Interviewer: The target is a PRC-barrel domain-containing protein from Mycoplasmatota, and the stretch shown may be only one domain of it. Target sequence: MMRLSEMQHKDIIDLNGNKIGNIIDVKIDEKGNLLSLIVEQQKTLFRFSSKDIETEITWDKIETIGVDVILVKM
The binder is a nanobody of 121 residues, numbered straight along the chain. Starting sequence: QVQLQESGGGVVGPGGSLRLACAFSGRTSGLITSAWFRQTPGEERDFVAAIVVSSDTTSYGDFVEGRFTITRDNAKNTVNLQMNFLKPEDTADYYCAAIDDRGAKAVYSYWGQGTQVTVSS

Structure prediction before any mutation:
């Protein structure tokens, strides 16, 4: 069993070695089932004026949940 | 902590085959994925293939087009890349790499020294 707060600090990365970002939100259905994670690349100290891009990751794309990393197959 | 050593590179004609191997030594228990990359001089490394330690799920770069197969051999502690139908554009240094489940400054934190593959007519 894992709390969402424990997952939020982990970096989401794909198999190609790209950092997707970190969890900022989730989608749940009317019955409380978790459907997907909403992931956003964290900004640096210098904010770029463009809006951050969110990526939706359905649960089936998660390959491994490690100590500091969540590995996904996009 | 973990060391990676590639082997199996060489010279082959177009349409030929090679099998690359990556041997792991040291502490391998925290690795979550292993991969192959390739690089030509003056260019960035290109993703070739990856295999997930827990599930053997694989991923391939688009240019592979079904010609290469990545596999793991737990008994020999190796990750292998079978390369078939080789083309001159596959000529590159091939590197194996791995991701640890403990995040670091780089996603693929462990790298081998590379093995040269040359496909010439």
Where on the target does the nanobody sit?

Designer: On a patch mixing oily and polar residues. Target strands supply Ile13, Glu63, Thr64, Val69 and Leu71; loops supply Leu15, Asn16, Gly17, Gly66, Val67, Asp68 and Lys73. The binder's CDR1 and CDR2 cover Leu15, Glu63, Thr64, Leu71 and Lys73, while CDR3 runs along Gly66 to Asp68 and reaches Ile13 and Gly17. Framework Phe47 packs against Leu15 and Asn16.

Interviewer: How are the replacements judged?

Designer: By computation alone: a structure prediction model builds each complex, and its interface score stands in for the effect of each sequence change. Nothing here is measured. A replacement set joins the working design only if it is predicted to improve it.

Interviewer: The first trial combines Ile32 to Leu, Ser54 to Pro, Gly103 to Ile and Val107 to Phe. Does it improve, impair or maintain binding?

Designer: In the starting design, Ile32 packs on the target's Thr64 and Leu71, and Val107 on Ile13 and Gly17. Gly103's backbone hydrogen-bonds to Asp68, and Ser54 only grazes Glu63 and Thr64. The prediction is that the set likely impairs binding, so the working design stays put. The model offers no interface it trusts, so new contacts can't be read. Perhaps the bulkier Phe107 crowds its neighbors.

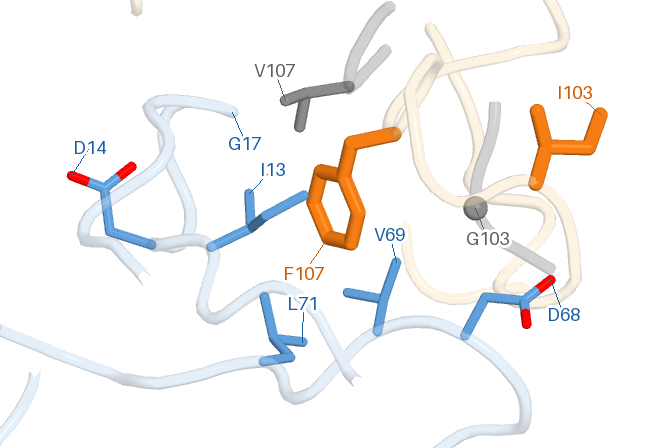
Binder replacements Val107 to Phe and Gly103 to Ile near target Ile13, Gly17 and Asp68, with old side chains gray, new ones orange and target residues blue. Each close-up shows one of several predicted models, with close polar atoms joined by dashes; a bond that most other predictions lack is treated as absent in the text.

Interviewer: Next, Thr57 to Ile, Asp101 to Ser, Arg102 to Lys and Gly103 to Gln. A better binder?

Designer: Thr57 hydrogen-bonds to the target's Glu63 and packs on Glu63 and Lys73. Asp101 packs on Gly66 and pairs backbone to backbone with Val67 and Asp68. Arg102 packs on Val67, and Gly103 has its backbone bond to Asp68. No, the model expects a much worse one, and the set is dropped. No reliable placement comes back. One possible factor is that Ile57 has no side-chain group to hydrogen-bond with Glu63.

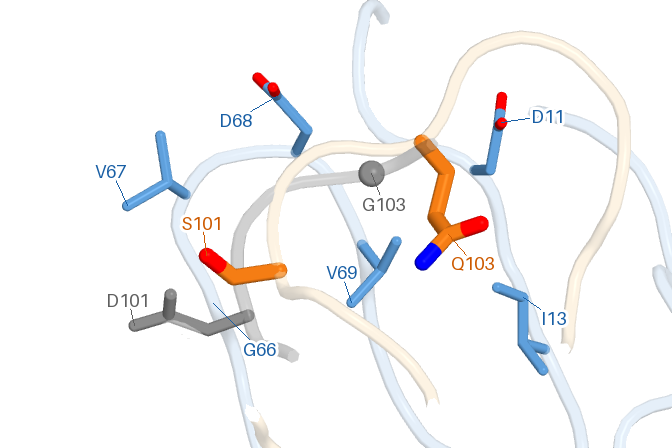
Binder replacements Asp101 to Ser and Gly103 to Gln beside target Gly66, Val67 and Asp68.

Interviewer: How is the favourability of binding affected by Thr57 to Asp, Thr58 to Ile, Asp100 to Glu and Asp101 to Gly?

Designer: Thr57 and Asp101 have the roles just described. Thr58 hydrogen-bonds to Lys73 through its own backbone, and Asp100 lightly touches Val69. Favourability is predicted to go down, so nothing carries forward. The resulting pose is too uncertain to interpret. Gly101 has no side chain to pack on Gly66, which may contribute, but the trial can't separate the four.

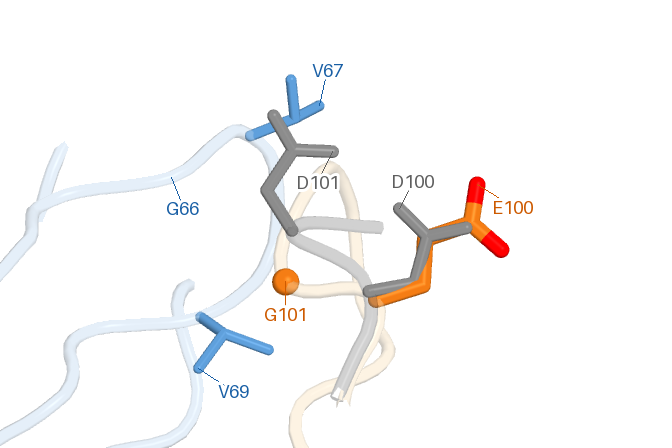
Binder replacements Asp101 to Gly and Asp100 to Glu near target Gly66, Val67 and Val69, with the variant laid onto the earlier pose.

Interviewer: Now Ile32 to Phe, Ser55 to Asn, Asp101 to Tyr and Arg102 to Trp. What is the estimate?

Designer: Ile32 sits on Thr64 and Leu71, Ser55 hydrogen-bonds to Glu63, Asp101 lines Gly66 to Asp68, and Arg102 lies on Val67. The set likely impairs binding, by a wide predicted margin, and the working design is unchanged. The model can't settle on an interface. Three large aromatic side chains arriving together may simply be too bulky here.

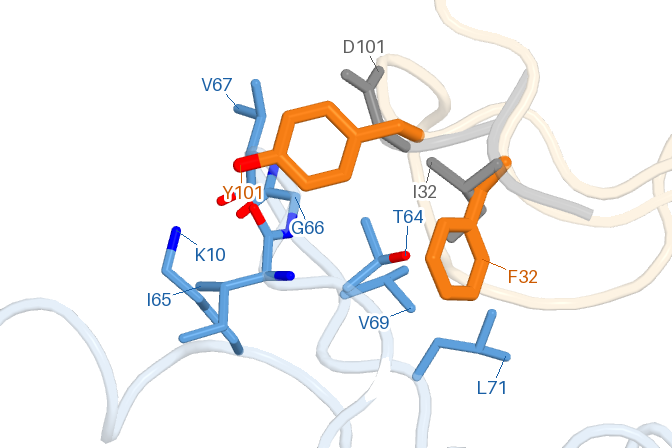
Binder replacements Asp101 to Tyr and Ile32 to Phe near target Thr64, Gly66, Val67 and Leu71, with the variant laid onto the earlier pose.

Interviewer: A smaller set: Ile32 to Tyr and Val107 to Leu. Does that make a better binder?

Designer: Ile32 packs on Thr64 and Leu71; Val107 packs on Ile13 and Gly17. No, it is predicted to be far worse, and both residues revert. Again no dependable contacts emerge. Both new side chains are larger, so crowding is a fair guess, though which one matters more is unknown.

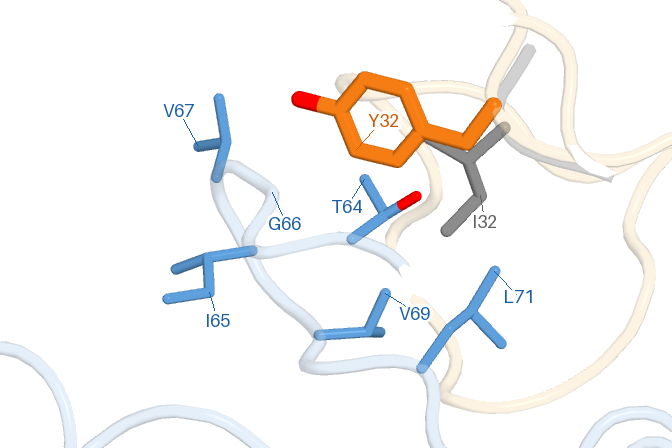
Binder replacement Ile32 to Tyr near target Thr64, Val69 and Leu71.

Interviewer: Tyr32 returns, with Ser54 to Phe, Ser55 to Asn and Thr57 to Glu. Where does favourability go?

Designer: Ile32 covers Thr64 and Leu71, Ser54 brushes Glu63 and Thr64, and both Ser55 and Thr57 hydrogen-bond to Glu63. It goes down sharply in the prediction, so the working design holds. The modelled interface is not trustworthy. All four new side chains are larger than the old, and that added bulk may be part of the problem.

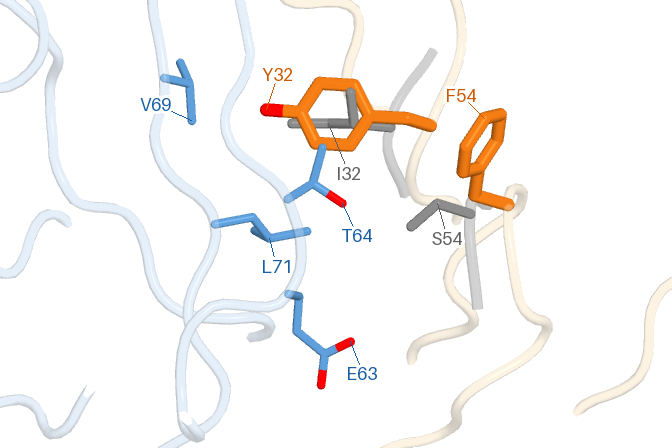
Binder replacements Ile32 to Tyr and Ser54 to Phe near target Glu63, Thr64 and Leu71.

Interviewer: Thr33 to Glu, Ser54 to Gln, Ser59 to Asp and Arg102 to Met: improve, impair or maintain?

Designer: Thr33 lightly touches Leu15 and Leu71, Ser54 brushes Glu63 and Thr64, Ser59 packs on Leu15, and Arg102 on Val67. Likely impairs, and heavily, by the model's estimate; none is kept. The complex can't be placed with confidence. Glu33 would bring a charge to the oily Leu15 and Leu71, a plausible cost.

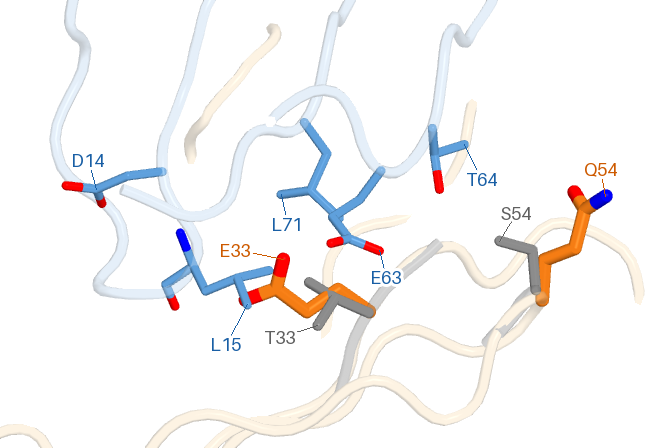
Binder replacements Thr33 to Glu and Ser54 to Gln near target Leu15, Glu63, Thr64 and Leu71, with the variant laid onto the earlier pose.

Interviewer: Position 33 again, now Thr33 to Leu, with Thr57 to Asp, Ser59 to Asn and Ala104 to Gly. A better binder?

Designer: Thr33 and Ser59 have the contacts just given, Thr57 hydrogen-bonds to Glu63, and Ala104 has no steady contact. Yes, it is predicted to be better, and all four enter the working design. Leu33 now packs firmly on Leu15 and Leu71, and Asn59 keeps Leu15 while hydrogen-bonding to Asn16. Asp57 still packs on Glu63 despite the like charge, and Gly104 grazes Lys19. Asp101 gains packing on Val67 and a backbone pairing with Val69, while Gly103 loses its bond to Asp68. Oily Leu33 meeting oily residues probably helps, but the four aren't tested apart.

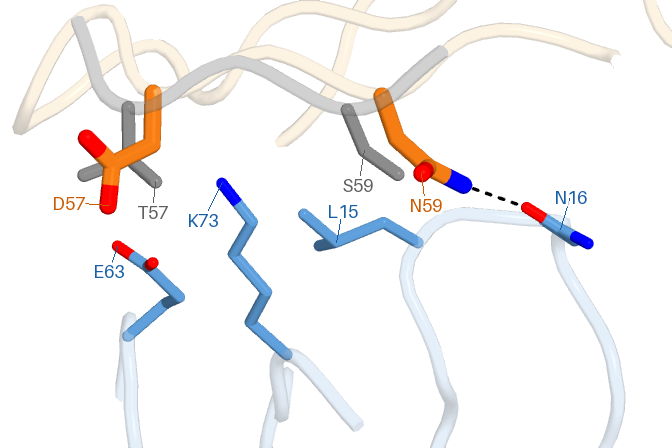
Binder replacements Thr57 to Asp and Ser59 to Asn near target Leu15, Asn16, Glu63 and Lys73.

Interviewer: On that working design, Ser55 to Gly, Asp101 to Pro, Gly104 to Ala and Tyr108 to Lys. What happens to favourability?

Designer: Ser55 bonds to Glu63, Asp101 pairs along Val67 to Val69, Gly104 barely meets Lys19, and Tyr108 packs on Gly17. It goes down, far down in the prediction, so the set is discarded. No credible pose results. Proline's backbone has less capacity for hydrogen bonding, which may hurt where Asp101 relies on backbone pairing.

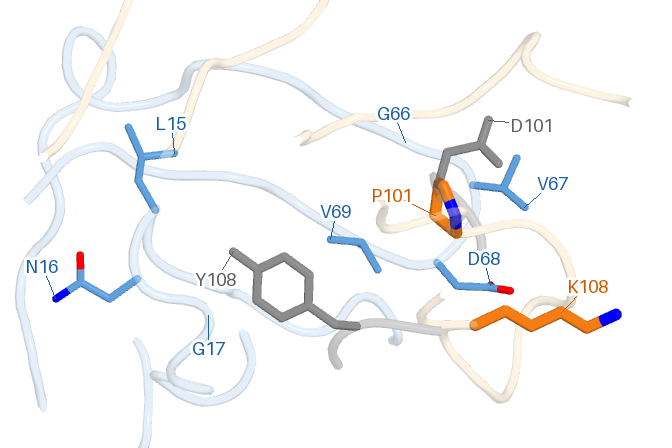
Binder replacements Asp101 to Pro and Tyr108 to Lys near target Gly17, Val67, Asp68 and Val69, with the variant laid onto the earlier pose.

Interviewer: Just two: Asn59 to Leu and Arg102 to Lys. What is the estimate?

Designer: Asn59 packs on Leu15 and hydrogen-bonds to Asn16; Arg102 packs on Val67. Likely impairs, with a large predicted drop, so Asn59 and Arg102 stay. This time the contacts are readable: Leu59 still packs on Leu15 but loses Asn16, and Lys102 remains on Val67. The lost polar contact may matter, though it seems a small change for so large a drop.

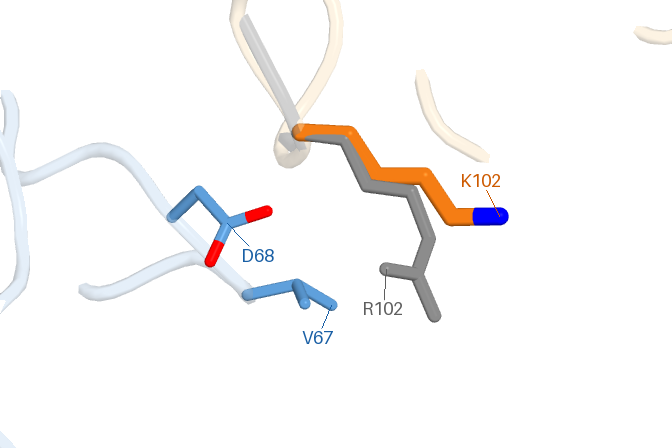
Binder replacement Arg102 to Lys near target Val67 and Asp68.

Interviewer: Asp101 to Glu with Tyr108 to Phe. Does this pair make a better binder?

Designer: Asp101 packs on Gly66 and Val67 and pairs with the backbone of Val67, Asp68 and Val69. Tyr108 packs on Gly17. Yes, a better one is predicted, and both replacements carry forward. Glu101 keeps every contact, and its side chain adds a hydrogen bond to the backbone of Val67. Phe108 still packs on Gly17. The longer acid's extra bond is the likeliest reason, but Phe108 may share the credit.

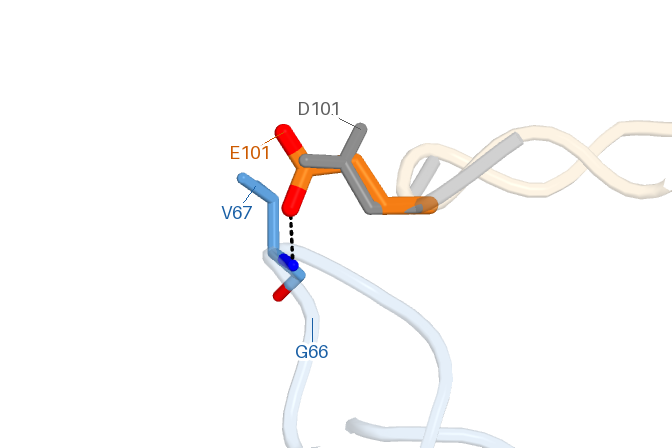
Binder replacement Asp101 to Glu beside target Gly66 and Val67.

Interviewer: Then Ile32 to Val, Ser55 to Arg, Asn59 to Gln and Arg102 to Tyr. How does favourability move?

Designer: Ile32 now reaches Thr64, Val69 and Leu71; Ser55 bonds to Glu63, Asn59 to Asn16, and Arg102 packs on Val67. Favourability is predicted to go down, and the working design remains. Arg55 forms a salt bridge with Glu63, and Gln59 and Tyr102 keep their predecessors' contacts. However, the smaller Val32 loses Val69, and Glu101 loses its side-chain bond to Val67. Those losses may outweigh the new salt bridge.

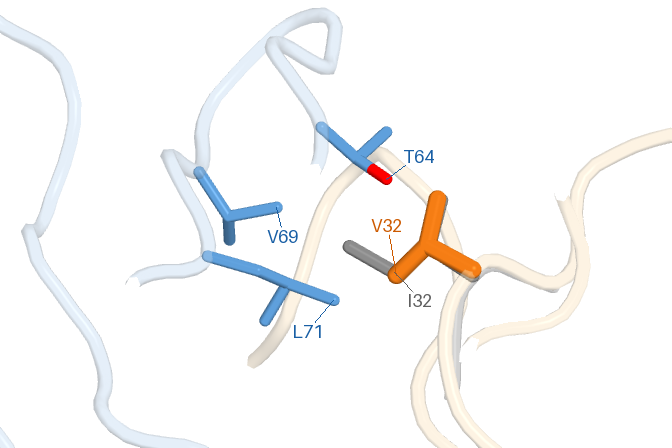
Binder replacement Ile32 to Val near target Thr64, Val69 and Leu71.

Interviewer: Three positions go back to their starting residues, Asp57 to Thr, Asn59 to Ser and Phe108 to Tyr, alongside Ser54 to Leu. What is the estimate?

Designer: Asp57 sits near Glu63 but now forms a salt bridge with Lys73. Asn59 bonds to Asn16, Phe108 packs on Gly17, and Ser54 hydrogen-bonds to Thr64. Likely impairs, says the model, so none is adopted. Thr57 regains its bond to Glu63 but gives up the salt bridge, Leu54 has no steady contact, and Ser59 and Tyr108 keep theirs. Losing the charge pair and the Thr64 bond may explain the drop.

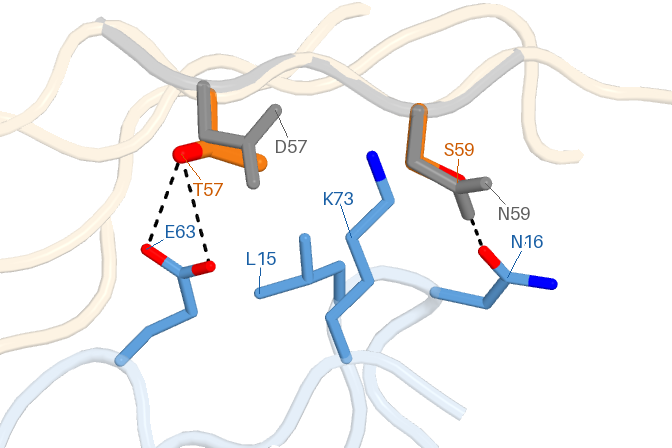
Binder replacements Asp57 to Thr and Asn59 to Ser near target Leu15, Asn16, Glu63 and Lys73.

Interviewer: Leu33 to Ile, Ser54 to Asp, Asp100 to Tyr and Phe108 to His. Better?

Designer: Leu33 packs on Leu15 and Leu71, Ser54 bonds to Thr64, Asp100 skims Val69, and Phe108 packs on Gly17. No, a far worse binder is predicted, and the working design is untouched. The model loses confidence in the interface. His108 is more polar than Phe, a possible contributor among four.

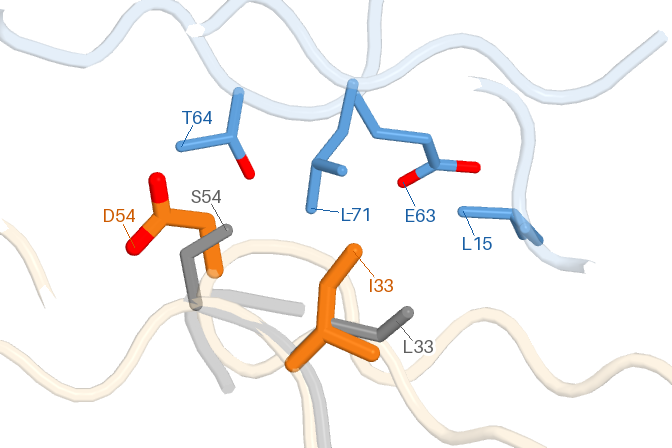
Binder replacements Leu33 to Ile and Ser54 to Asp near target Leu15, Glu63, Thr64 and Leu71, with the variant laid onto the earlier pose.

Interviewer: Ala50 to Leu and Ser55 to Thr. Where does favourability go?

Designer: Ala50 lightly touches Leu15, and Ser55 hydrogen-bonds to Glu63. It is predicted to go down a long way, so both are rejected. No firm contacts can be described. Thr55 can still hydrogen-bond, so the extra size of Leu50 is one suspect.

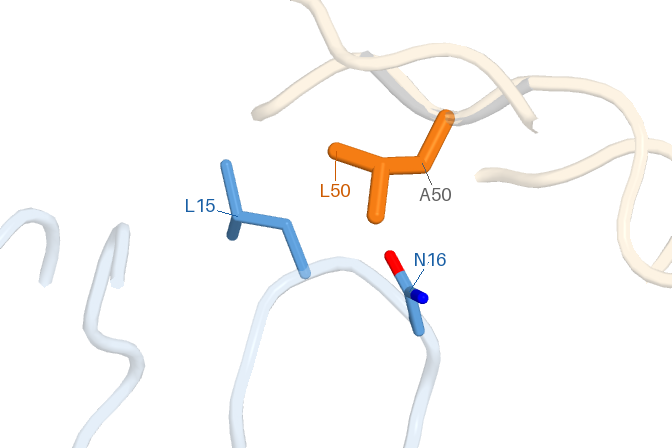
Binder replacement Ala50 to Leu near target Leu15 and Asn16, with the variant laid onto the earlier pose.

Interviewer: Ser55 to Ile, Thr58 to Glu, Ile99 to Arg and Glu101 to Arg. Improve, impair or maintain?

Designer: Ser55 bonds to Glu63, Thr58's backbone to Lys73, Ile99 grazes Ile13 and Leu71, and Glu101 holds Gly66 to Val69. Likely impairs, and severely, in the prediction; the working design stands. The nanobody shifts to a different pose. Arg99 and Arg101 form salt bridges with Asp11 and Asp68, but Glu58 has no steady contact and Ile55 only a faint one. The new charge pairs apparently don't repay what is lost.

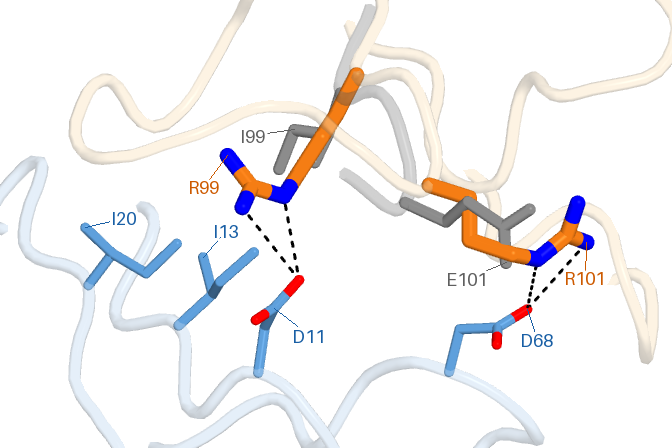
Binder replacements Glu101 to Arg and Ile99 to Arg near target Asp11, Ile13 and Asp68, with the old binder laid onto the new pose.

Interviewer: Ile32 to Arg, Ser55 to Arg, Asp57 to Ser and Arg102 to His. A better binder?

Designer: Ile32 packs on Thr64, Val69 and Leu71, Ser55 bonds to Glu63, Asp57 pairs with Lys73, and Arg102 covers Val67. No, the prediction is a far worse one, and nothing changes. No usable interface is returned. Arg32 would put a charge against oily Val69 and Leu71, which probably doesn't help.

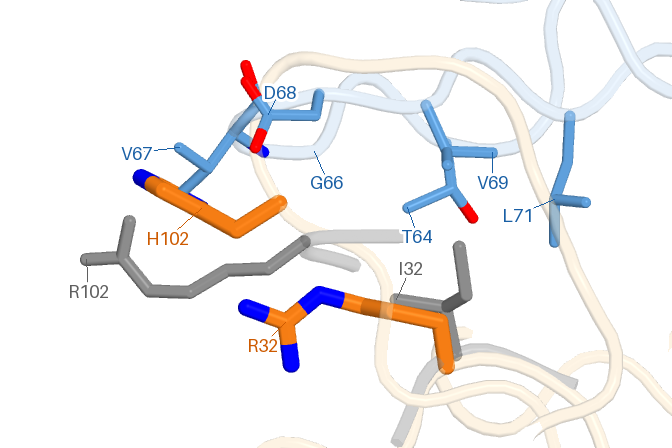
Binder replacements Ile32 to Arg and Arg102 to His near target Thr64, Val67, Val69 and Leu71, with the variant laid onto the earlier pose.

Interviewer: And Ile32 to Met, Asn59 to Ser, Glu101 to Lys and Arg102 to Pro. How does favourability respond?

Designer: Ile32 and Arg102 have the contacts just given, Asn59 bonds to Asn16, and Glu101 anchors CDR3 at Val67. It goes down steeply in the prediction, so all four are refused. The pose is unresolved. Lys101 reverses the charge of Glu101, which may play a part, but nothing isolates it.

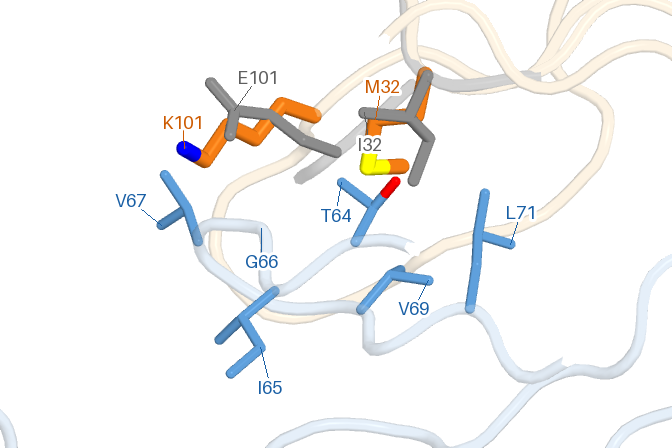
Binder replacements Glu101 to Lys and Ile32 to Met near target Thr64, Val67, Val69 and Leu71, with the variant laid onto the earlier pose.

Interviewer: So which design ends up best?

Designer: The one carrying Leu33, Asp57, Asn59, Glu101, Gly104 and Phe108. It is predicted to be far better than the start, with moderate confidence in its interface. Final sequence: QVQLQESGGGVVGPGGSLRLACAFSGRTSGLILSAWFRQTPGEERDFVAAIVVSSDDTNYGDFVEGRFTITRDNAKNTVNLQMNFLKPEDTADYYCAAIDERGGKAVFSYWGQGTQVTVSS

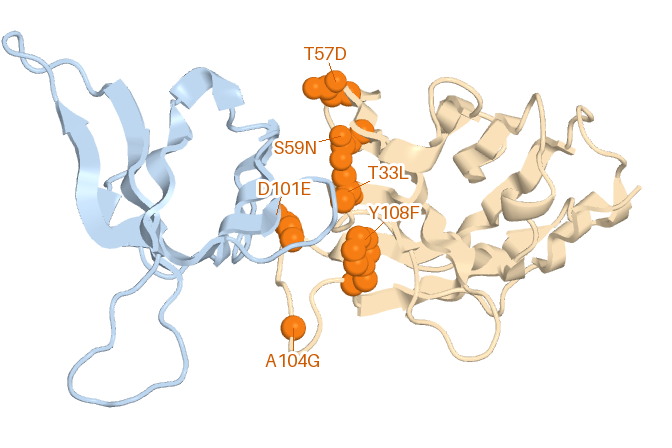
The whole final complex, with the target pale blue, the binder pale orange and the side chains that differ from the start as orange spheres.

Interviewer: What does this target want from a binder?

Designer: The predictions favor an oily CDR1: Ile at 32, against Thr64, Val69 and Leu71, and Leu at 33, against Leu15 and Leu71. Larger, smaller and charged replacements at 32 all sit in losing sets, though never alone.

In CDR2, they favor small Ser at 54 and 55, near Thr64 and Glu63, and Asn at 59, facing Leu15 and Asn16. Asp57 can pair with Lys73, but it appears in a losing set as well as a winning one, so its value depends on company or remains unproven. Thr58 contributes through its backbone.

In CDR3, Glu101 is the favored anchor, combining backbone pairing with a side-chain bond to Val67. Ser, Gly, Tyr, Pro, Arg and Lys there all fall in losing sets. Arg102 on Val67 and Val107 on Ile13 and Gly17 are best left alone, and Phe108 suits Gly17, though Tyr makes the same packing contact.

What the predictions advise against is extra bulk at 32, 50 and 107, charge at 32 or 33, and trading the CDR3 backbone pairing for new salt bridges. Most replacements are tested in groups, so these are leanings rather than rules, and whether the nanobody really binds is still unknown.